Recognition of a Leptolyngbya DUF5678 Protein by a Nanobody

A tryptophan, the next-to-last residue of the chain, is the most distinctive feature of the site considered here. The target is a DUF5678 domain-containing protein from Leptolyngbya, possibly one domain of a longer chain, and the binder is a nanobody. All structures and effects on binding are computational predictions, not experimental measurements.

Target sequence: MNTDVQTLAKIMEEDDRWLSDHFDELIDRYPGKIVAIKNSQLVGVGDSAAEVCRPFREAGDKVMPLVVAIPSATEWDNLWI

Starting nanobody: QVQLVESGGGSVQAGGSLRLSCAASGVTHGIIGMGWFRQAPGKQREFVAAINRSGNKTYYADSVKGRFTITRDNAKNTMYLQMDSLKPEDTAVYYCNAIDLNPSLGLTQYWGQGTQVTVSS

Co-folded model of the target and the binder:
């Protein structure tokens, strides 16, 4: 069994859980933005994936952050109303 | 993959009450909101109620405000709809809905199979 594969999968799951657990805050503070999450922390906010990932690519990081588009307030409200 | 199972539907006289449940199973950690929609025969599916992940924001259609209450138990991955003061016009199939945030796919919706609610005069 490849321990590195299991470790990376667990990190991805933890960041997904962090995203979901904090989504209510993210939609309130950063509607319509792109956010980057790494090690269960918000590590970037911007207008594109390239923008939020650039510091990590330039630093030579082997593992990119989790990048997600936060819905706009209108998009979120349209799911319900 | 998320699976949603509704329960608690049935028949009741006008003025009565029912409580619907929706249990979520599978890969549920990405669910950021859940809700109820309903569809009466010959009509379009309409929004009824929704609740965010933390349970501190709730949304209601005007037609049900003051009569229906949505709640959530995150430990059980289950959402509830308490329906009081039921009217014949509440007769419909009620569908559970969950909104999942997938970083690769964006917002994805999952739907249950529906549960029948019938309110007689």
């Amino acid at each position: 069994m490849n321990t590195d594969v299991q470790t990376l999968a667990k990190i991805m799951e933890e960041d997904d859980r962090w995203l979901s657990d904090h989504f209510d805050e993210l939609i309130d503070r950063y509607p319509g933005k792109i956010v980057a999450i790494k090690n269960s922390q918000l590590v970037g906010v911007g207008d594109s994936a390239a923008e939020v990932c650039r510091p990590f690519r330039e630093a030579g990081d082997k593992v990119m952050p989790l990048v997600v588009a936060i819905p706009s307030a209108t998009e979120w409200d349209n799911l319900w109303i | 993959q998320v699976q949603l199972v509704e329960s608690g539907g049935g028949s009741v006289q006008a003025g009565g009450s029912l409580r619907l449940s929706c249990a979520a199973s599978g890969v549920t950690h990405g669910i950021i909101g859940m809700g109820w929609f309903r569809q009466a025969p010959g009509k379009q599916r309409e929004f009824v109620a929704a609740i965010n992940r933390s349970g501190n924001k709730t949304y209601y259609a005007d037609s049900v405000k003051g009569r229906f209450t949505i709640t959530r138990d995150n430990a059980k991955n289950t959402m509830y709809l308490q329906m009081d003061s039921l009217k014949p016009e509440d007769t419909a199939v009620y569908y559970c809905n969950a909104i999942d945030l997938n970083p690769s796919l964006g917002l994805t919706q999952y739907w249950g199979q529906g549960t029948q609610v019938t309110v007689s005069s």

Residues are numbered sequentially along each chain, without an antibody numbering scheme. That tryptophan, the target's Trp80, lies in a helix with Trp76 and Leu79, and is met at the start by the nanobody's Phe47, Ala50, Tyr59 and Ile99. CDR1 and CDR2 reach a helical stretch of the target that includes Asp16, Arg17, Ser20 and Asp24, while CDR3 extends to its strand residues Leu66 and Val68. Below, every mutation is in the nanobody, and the residues it contacts belong to the target. Each mutant is made from the incumbent, the best design so far, and is compared with it.

Mutant 1. Arginine goes in place of Ile32, phenylalanine in place of Gly35, and leucine in place of Ala50. In CDR1, Ile32 rests against the target's Phe23 and Trp76 and Gly35 only grazes Trp80, which Ala50 of CDR2 also contacts. This variant is predicted to bind much less strongly, and it is set aside. The model finds no reliable placement for it. A charge between aromatic rings or crowding at position 35 could be responsible, but the effects cannot be separated.

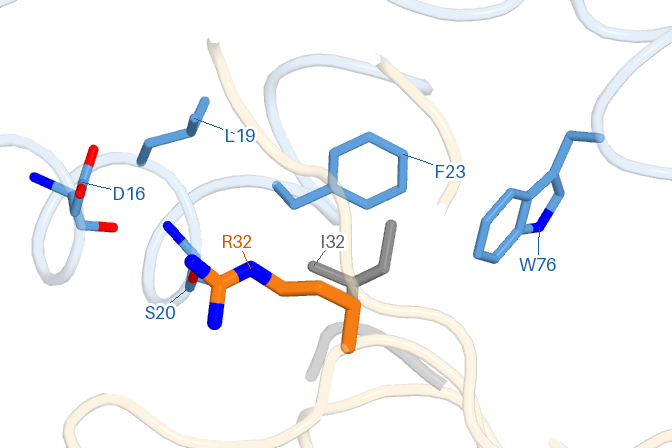
Arginine in place of Ile32, laid onto the incumbent's pose near the target's Phe23 and Trp76, with the old side chain gray, the new one orange and target residues blue. Dashes in these pictures mark polar contacts in a single prediction; the text goes by what most predictions agree on, which may be fewer bonds.

Mutant 2. Tyrosine stands in place of His29, methionine in place of Leu107, and valine in place of Thr108. His29 lies against the target's Asp16 and Arg17, with a backbone hydrogen bond to Ser20. In CDR3, Leu107 touches Pro71 and Thr108 has no lasting partner. Carrying these mutations, the binder is predicted to bind better, and it becomes the incumbent. Tyr29 keeps the histidine's contacts and adds Glu13, Met107 spreads from Pro71 onto Glu75, Trp76 and Leu79, and Val108 stays clear of the target. The larger ring and the flexible methionine plausibly bury more surface, though neither is tested alone.

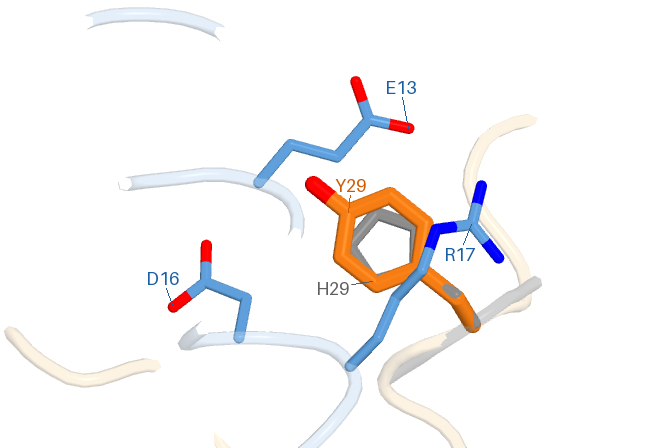
Tyrosine in place of His29, with the target's Glu13, Asp16 and Arg17.

Mutant 3. Arginine is put in place of Gln109, a CDR3 residue that just brushes the target's Leu79. Adding this mutation is expected to make binding weaker, so the glutamine stays. Arg109 leans on Leu79 and hydrogen-bonds to its backbone, but Tyr29 loses Glu13 and Arg17, and Ile32 loses a contact it had acquired with Ser20. The local gain seems to come at the expense of the fit of CDR1.

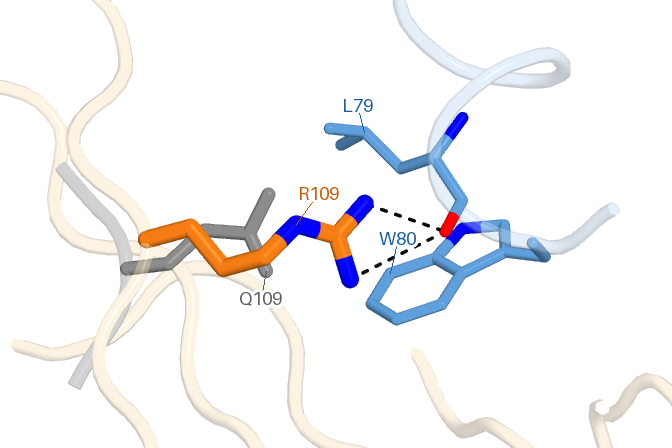
Arginine in place of Gln109, with the target's Leu79 and Trp80.

Mutant 4. Valine goes in place of Ile32, which now touches the target's Ser20, Phe23 and Trp76. With this mutation, the complex is expected to be about as stable as before, and the incumbent is kept. Val32 reaches the same partners, although Met107 slips off Glu75. A branched hydrocarbon shorter by one carbon apparently serves these aromatic rings equally well.

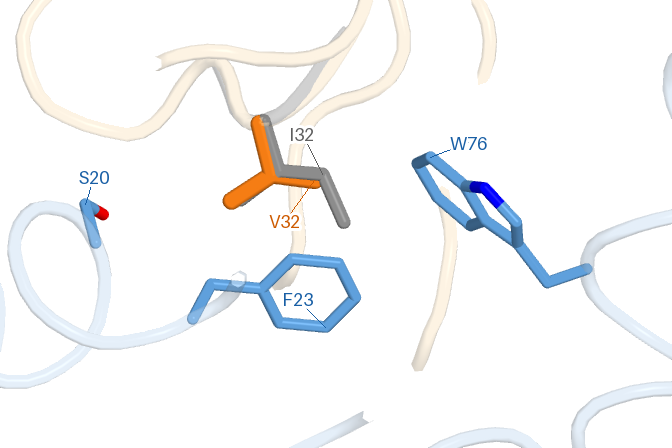
Valine in place of Ile32, with the target's Ser20, Phe23 and Trp76.

Mutant 5. Arginine stands in place of Tyr29 and leucine in place of Pro103. Tyr29 covers the target's Glu13, Asp16 and Arg17 and bonds to Ser20 through its backbone, while Pro103 of CDR3 sits on Leu66 and Val68. The variant is predicted to bind less strongly and is not retained. Its position on the target is uncertain, so contacts offer no explanation. Losing proline may loosen CDR3, but the paired change gives no verdict on either residue alone.

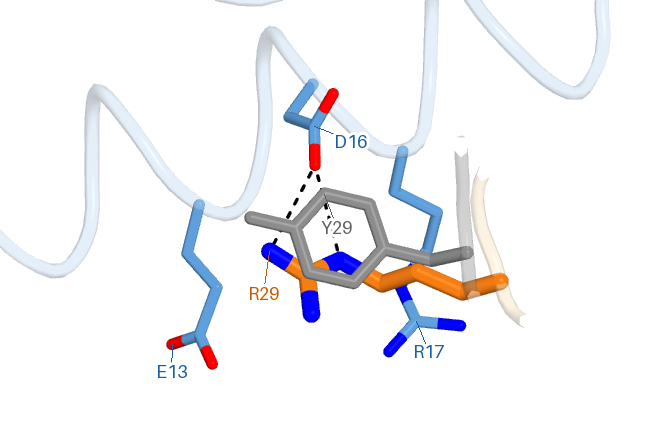
Arginine in place of Tyr29, with the target's Glu13, Asp16 and Arg17.

Mutant 6. Asparagine goes in place of Gly35, at the fringe of the target's Trp80, and tryptophan in place of Leu101, a CDR3 residue nestled among Leu19, Phe23 and Val68. Relative to the incumbent, the binder is predicted to be severely impaired, and both mutations are dropped. No dependable complex emerges. The indole may be too large for the leucine's niche, or position 35 may lack room for a side chain.

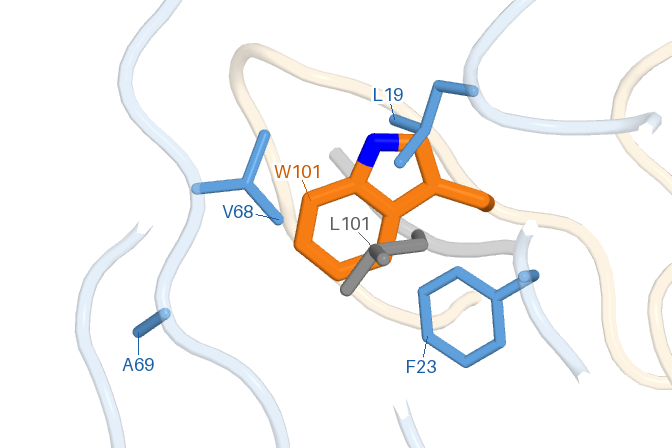
Tryptophan in place of Leu101, with the target's Leu19, Phe23, Val68 and Ala69.

Mutant 7. Histidine is put in place of Asn97, a CDR3 residue in marginal contact with the target's Trp80, and phenylalanine in place of Leu101, which meets Leu19, Phe23 and Val68. Adding the pair is expected to weaken binding, and the incumbent stands. His97 now lies against Trp80, and Phe101 adds Pro71 to the leucine's partners. However, Tyr59 loses both Trp80 and a hydrogen bond to Trp76, and Ile32 leaves Ser20. The new rings may displace more useful contacts than they create.

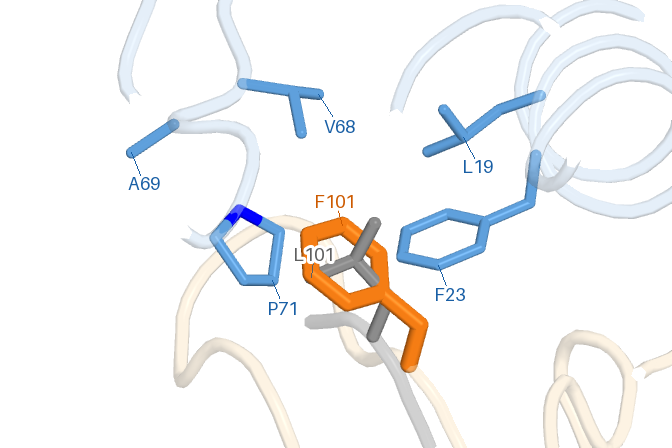
Phenylalanine in place of Leu101, with the target's Leu19, Phe23, Val68 and Pro71.

Mutant 8. Proline alone goes in place of Leu101, with its contacts to the target's Leu19, Phe23 and Val68. The resulting complex is computed to be less stable, so leucine remains. Pro101 retains only Phe23, while Arg53 no longer rests on Asp21 nor Met107 on Glu75. Proline is probably too short to fill this hydrophobic niche, and it also restricts the loop's backbone.

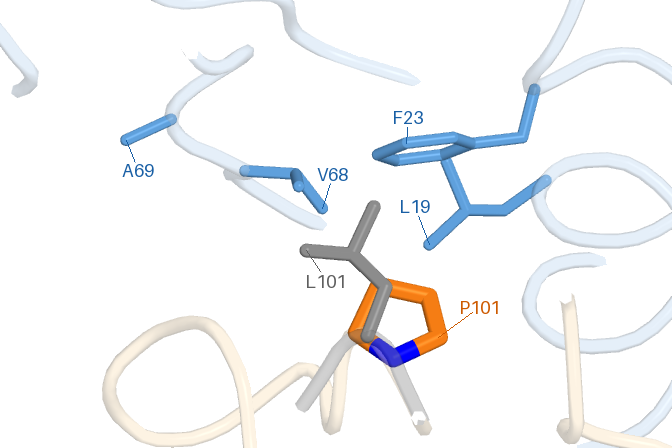
Proline in place of Leu101, with the target's Leu19, Phe23 and Val68.

Mutant 9. Leucine stands in place of Ile99, which lies in CDR3 against the target's Leu79 and Trp80. The leucine variant is predicted to bind less strongly and is discarded. Leu99 adds Trp76, and Pro103 picks up Asp16, but Leu101 loses Val68 and Met107 loses Glu75. Since the two side chains are isomers, shape is the likely cause: moving the branch point may disturb how the rest of the loop lies.

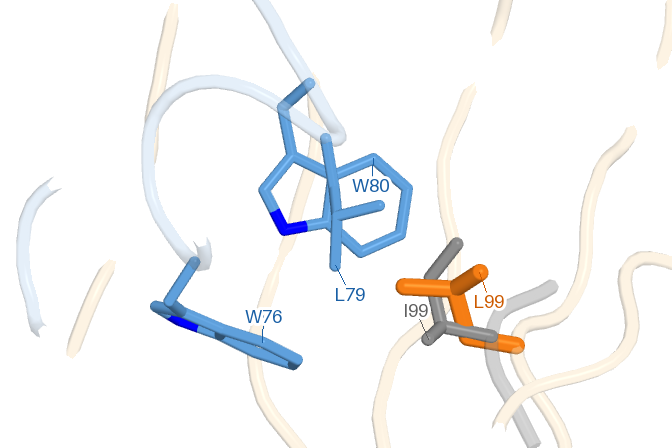
Leucine in place of Ile99, with the target's Trp76, Leu79 and Trp80.

Mutant 10. Proline goes in place of Tyr29 and methionine in place of Tyr59. The first tyrosine meets the target's Glu13, Asp16, Arg17 and Ser20; the second, in CDR2, touches Trp80 and hydrogen-bonds to Trp76. With both mutations, the binder is modeled as poorer than the incumbent, which is kept. Pro29 touches only Arg17, Met59 holds Trp80 without the bond to Trp76, and Arg53 stops resting on Asp21. Proline has no backbone NH and methionine no hydroxyl, so lost polar contacts may contribute at both positions.

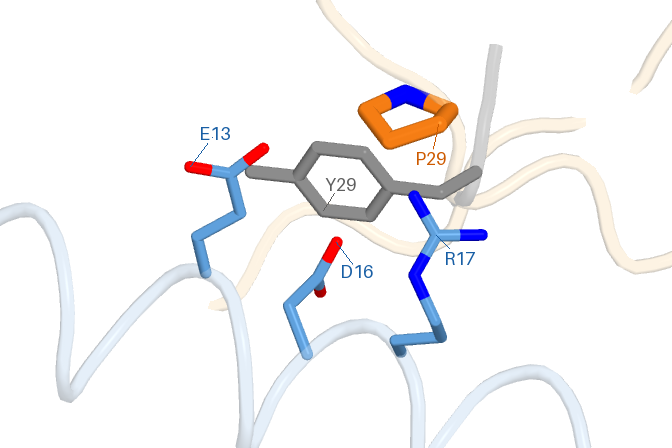
Proline in place of Tyr29, with the target's Glu13, Asp16 and Arg17.

Mutant 11. Serine is put in place of Ile32, isoleucine in place of Met34, and phenylalanine in place of Met107. Ile32 meets the target's Ser20, Phe23 and Trp76, Met34 of CDR1 scarcely reaches Trp80, and Met107 spans Pro71, Glu75, Trp76 and Leu79. Adding these mutations is expected to make binding far weaker, and none is carried forward. The model cannot place the nanobody with certainty. Serine offers the aromatic patch little nonpolar surface, and phenylalanine lacks methionine's pliability, but these are only candidate causes.

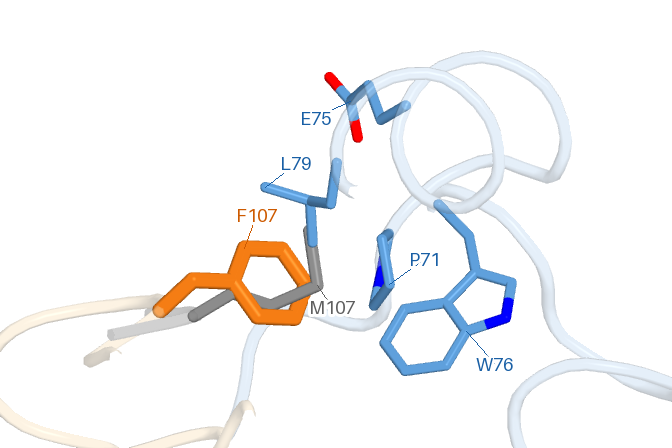
Phenylalanine in place of Met107, with the target's Pro71, Glu75, Trp76 and Leu79.

Mutant 12. Asparagine stands in place of Arg53, a CDR2 residue that lies along the target's Ser20 and Asp21, bonding to the backbone of the former and forming a salt bridge with the latter. The complex is predicted to be about equally stable, and arginine stays. Asn53 hydrogen-bonds to both residues, while Ser54 loses its backbone bond to Asp24. Neutral hydrogen bonds can apparently stand in for this salt bridge.

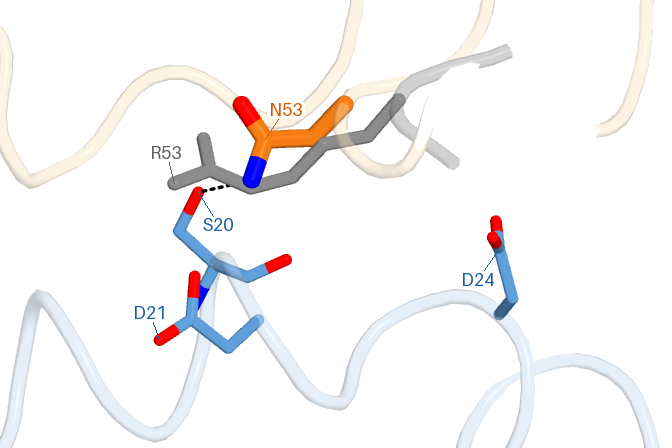
Asparagine in place of Arg53, with the target's Ser20, Asp21 and Asp24.

Mutant 13. Phenylalanine goes in place of Ala50, which touches the target's Trp80, and tyrosine in place of Ser54, which hydrogen-bonds to Asp24 through both side chain and backbone. This variant is predicted to bind more strongly, and it becomes the incumbent. The nanobody shifts on the target. Phe50 lies against Trp80, while Tyr54 covers Asp16, Arg17 and Ser20 and hydrogen-bonds to Asp16. Arg53 gains a salt bridge to Asp16, and Lys57 one to Asp24. Tyr29 gives up Glu13, Arg17 and Ser20 and moves onto Met12. The added aromatic surface plausibly supports the new arrangement, though this mutant cannot divide the credit.

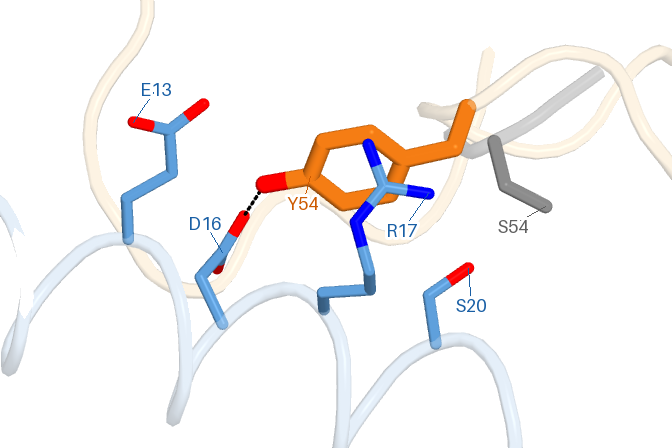
Tyrosine in place of Ser54, with the old binder laid onto the new pose, near the target's Asp16, Arg17 and Ser20.

Mutant 14. Alanine returns in place of Phe50, the neighbor of the target's Trp80, and arginine goes in place of Gln109, at the edge of Leu79. Carrying both, the binder is expected to be greatly impaired, and the incumbent stands. No trustworthy binding geometry is found. Arg109 was already unfavorable in mutant 3, and removing the ring beside Trp80 may add to the cost.

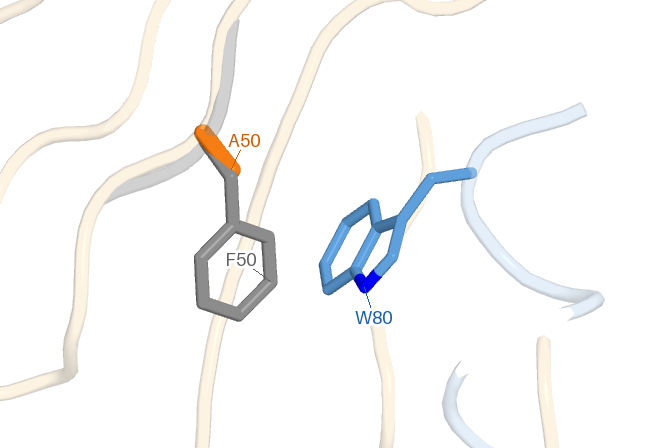
Alanine in place of Phe50, laid onto the incumbent's pose beside the target's Trp80.

Mutant 15. Alanine in place of Phe50 and arginine in place of Gln109 are joined by tyrosine in place of Asp100. Phe50 contacts the target's Trp80, Gln109 skims Leu79, and Asp100 of CDR3 has no persistent partner. Together the mutations are computed to make binding weaker, and they are not kept. In a shifted pose, Ala50 touches Trp80 and Arg109 bonds to the backbone of Leu79. Tyr29 trades Met12 for Arg17, and the salt bridge from Arg53 to Asp16 is lost. Tyr100 makes no stable contact, so the interface does not explain why the predicted loss is milder than in mutant 14.

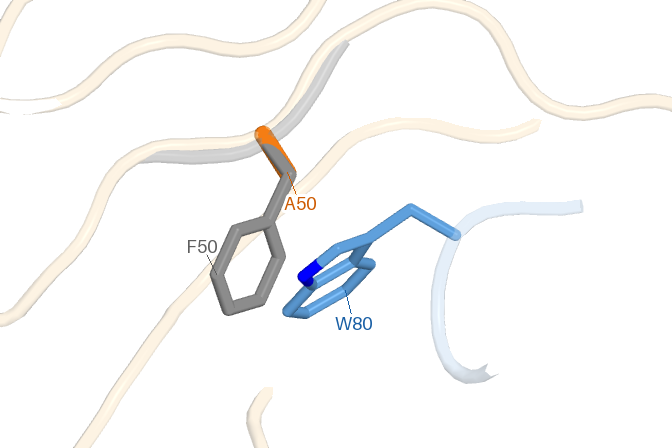
Alanine in place of Phe50 beside the target's Trp80, with the old binder laid onto the new pose.

Mutant 16. Serine goes in place of Tyr54, leucine in place of Met107, and arginine in place of Gln109. Tyr54 covers the target's Asp16, Arg17 and Ser20, Met107 spans Pro71, Glu75, Trp76 and Leu79, and Gln109 borders Leu79. The complex is predicted to be less stable, so the incumbent remains. Ser54 returns to Asp24 and Tyr29 to its earlier partners, while the salt bridges gained in mutant 13 disappear. Leu107 reaches only Pro71 and Trp76, and Arg109 bonds to the backbone of Leu79. Because Phe50 is still present, it seems insufficient by itself to hold the newer pose.

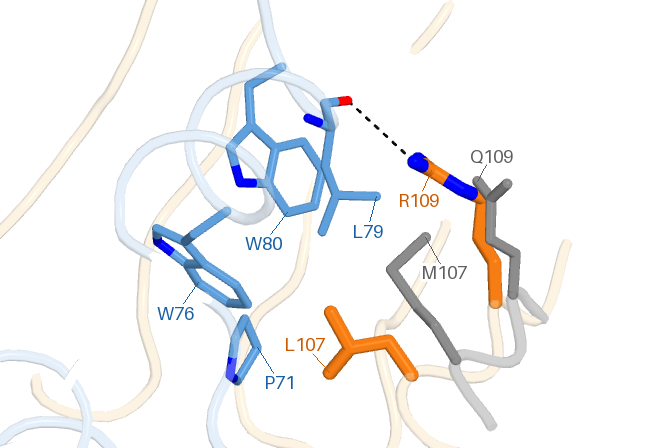
Leucine in place of Met107 and arginine in place of Gln109, with the old binder laid onto the new pose, near the target's Pro71, Trp76, Leu79 and Trp80.

Mutant 17. Alanine alone is put in place of Phe50, which lies against the target's Trp80. The alanine variant is predicted to bind far less strongly, and phenylalanine is retained. The model yields no well-defined complex. This single mutation isolates the value of the ring, presumably its broad contact with the indole. Alanine sufficed for a defined pose in earlier designs, so the need for phenylalanine may be tied to the presence of Tyr54.

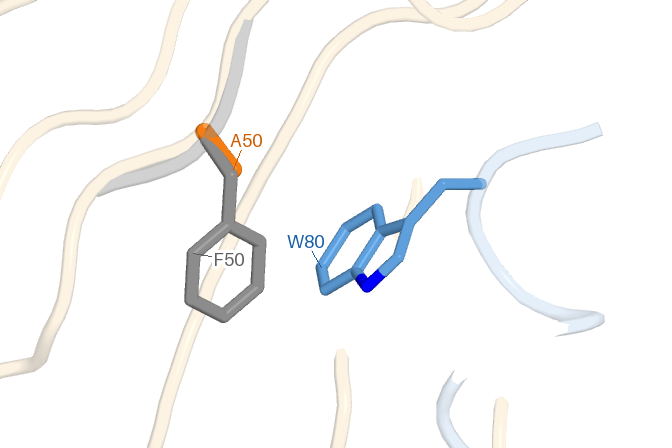
Alanine in place of Phe50 as a single mutation, laid onto the incumbent's pose beside the target's Trp80.

Mutant 18. Arginine stands in place of Tyr29, which now touches the target's Met12 and Asp16. With this mutation, the binder is predicted to be greatly improved, and it becomes the incumbent. Arg29 takes over the salt bridge to Asp16 from Arg53, hydrogen-bonds to the backbone of Met12, and lies along Met12 and Leu66. Its aliphatic stem and charged tip appear to suit a spot where nonpolar and acidic groups adjoin. The same mutation appeared in mutant 5, but together with Leu103 and before the pose moved position 29 onto Met12; either difference could explain the contrast.

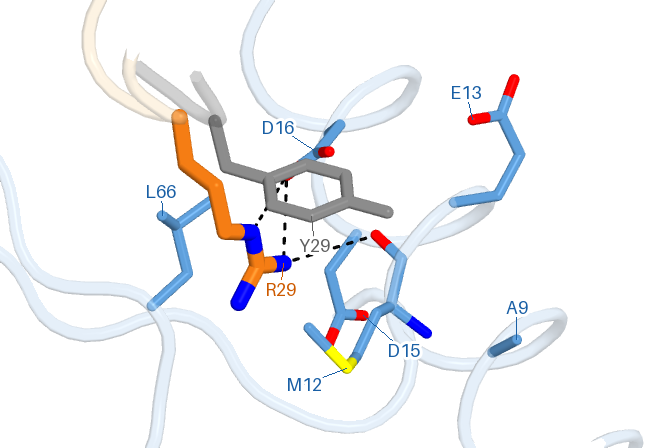
Arginine in place of Tyr29, with the target's Met12, Asp16 and Leu66.

Mutant 18 is the best design overall, and is predicted to bind far better than the starting nanobody, with a confidently modeled interface. It differs from the start by Arg29, Phe50, Tyr54, Met107 and Val108.

Final nanobody: QVQLVESGGGSVQAGGSLRLSCAASGVTRGIIGMGWFRQAPGKQREFVAFINRYGNKTYYADSVKGRFTITRDNAKNTMYLQMDSLKPEDTAVYYCNAIDLNPSLGMVQYWGQGTQVTVSS

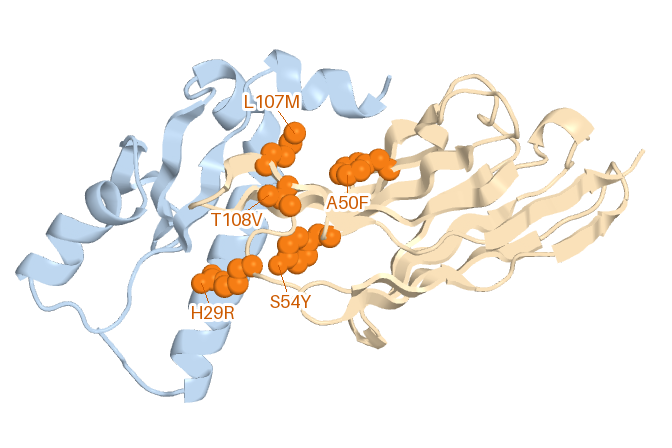
The whole final complex, with the target pale blue, the binder pale orange and the side chains that differ from the start as orange spheres.

The predictions favor a binder that covers the target's hydrophobic surface and pairs with the acidic residues beside it. The target's Trp80 is best met by aromatic side chains, above all the binder's Phe50, accompanied by Phe47 and Tyr59. The patch around the target's Phe23 suits medium-sized aliphatic residues: isoleucine or valine at binder position 32, and leucine at 101. The binder's Ile99 and flexible Met107 cover the target's Leu79, with the methionine extending to Pro71, Glu75 and Trp76. Along the polar helix, the models favor arginine at binder position 29 facing Met12 and Asp16, tyrosine at 54 over Asp16, Arg17 and Ser20, and lysine at 57 facing Asp24. The evidence for Tyr54 and Met107 comes only from combined mutations, and Val108 has no evident role.

In the binder, the predictions argue directly against alanine at 50 once Tyr54 is present, leucine at 99, proline at 101 and arginine at 109. Less certainly, since these were tried only in combination, they discourage polar or charged residues at 32, side chains at 35, aromatic rings at 101 and 107, and the loss of Pro103. A new contact is favored only when the rest of the interface can accommodate it, and a mutation that disappoints in one setting may deserve testing alone once the pose has changed.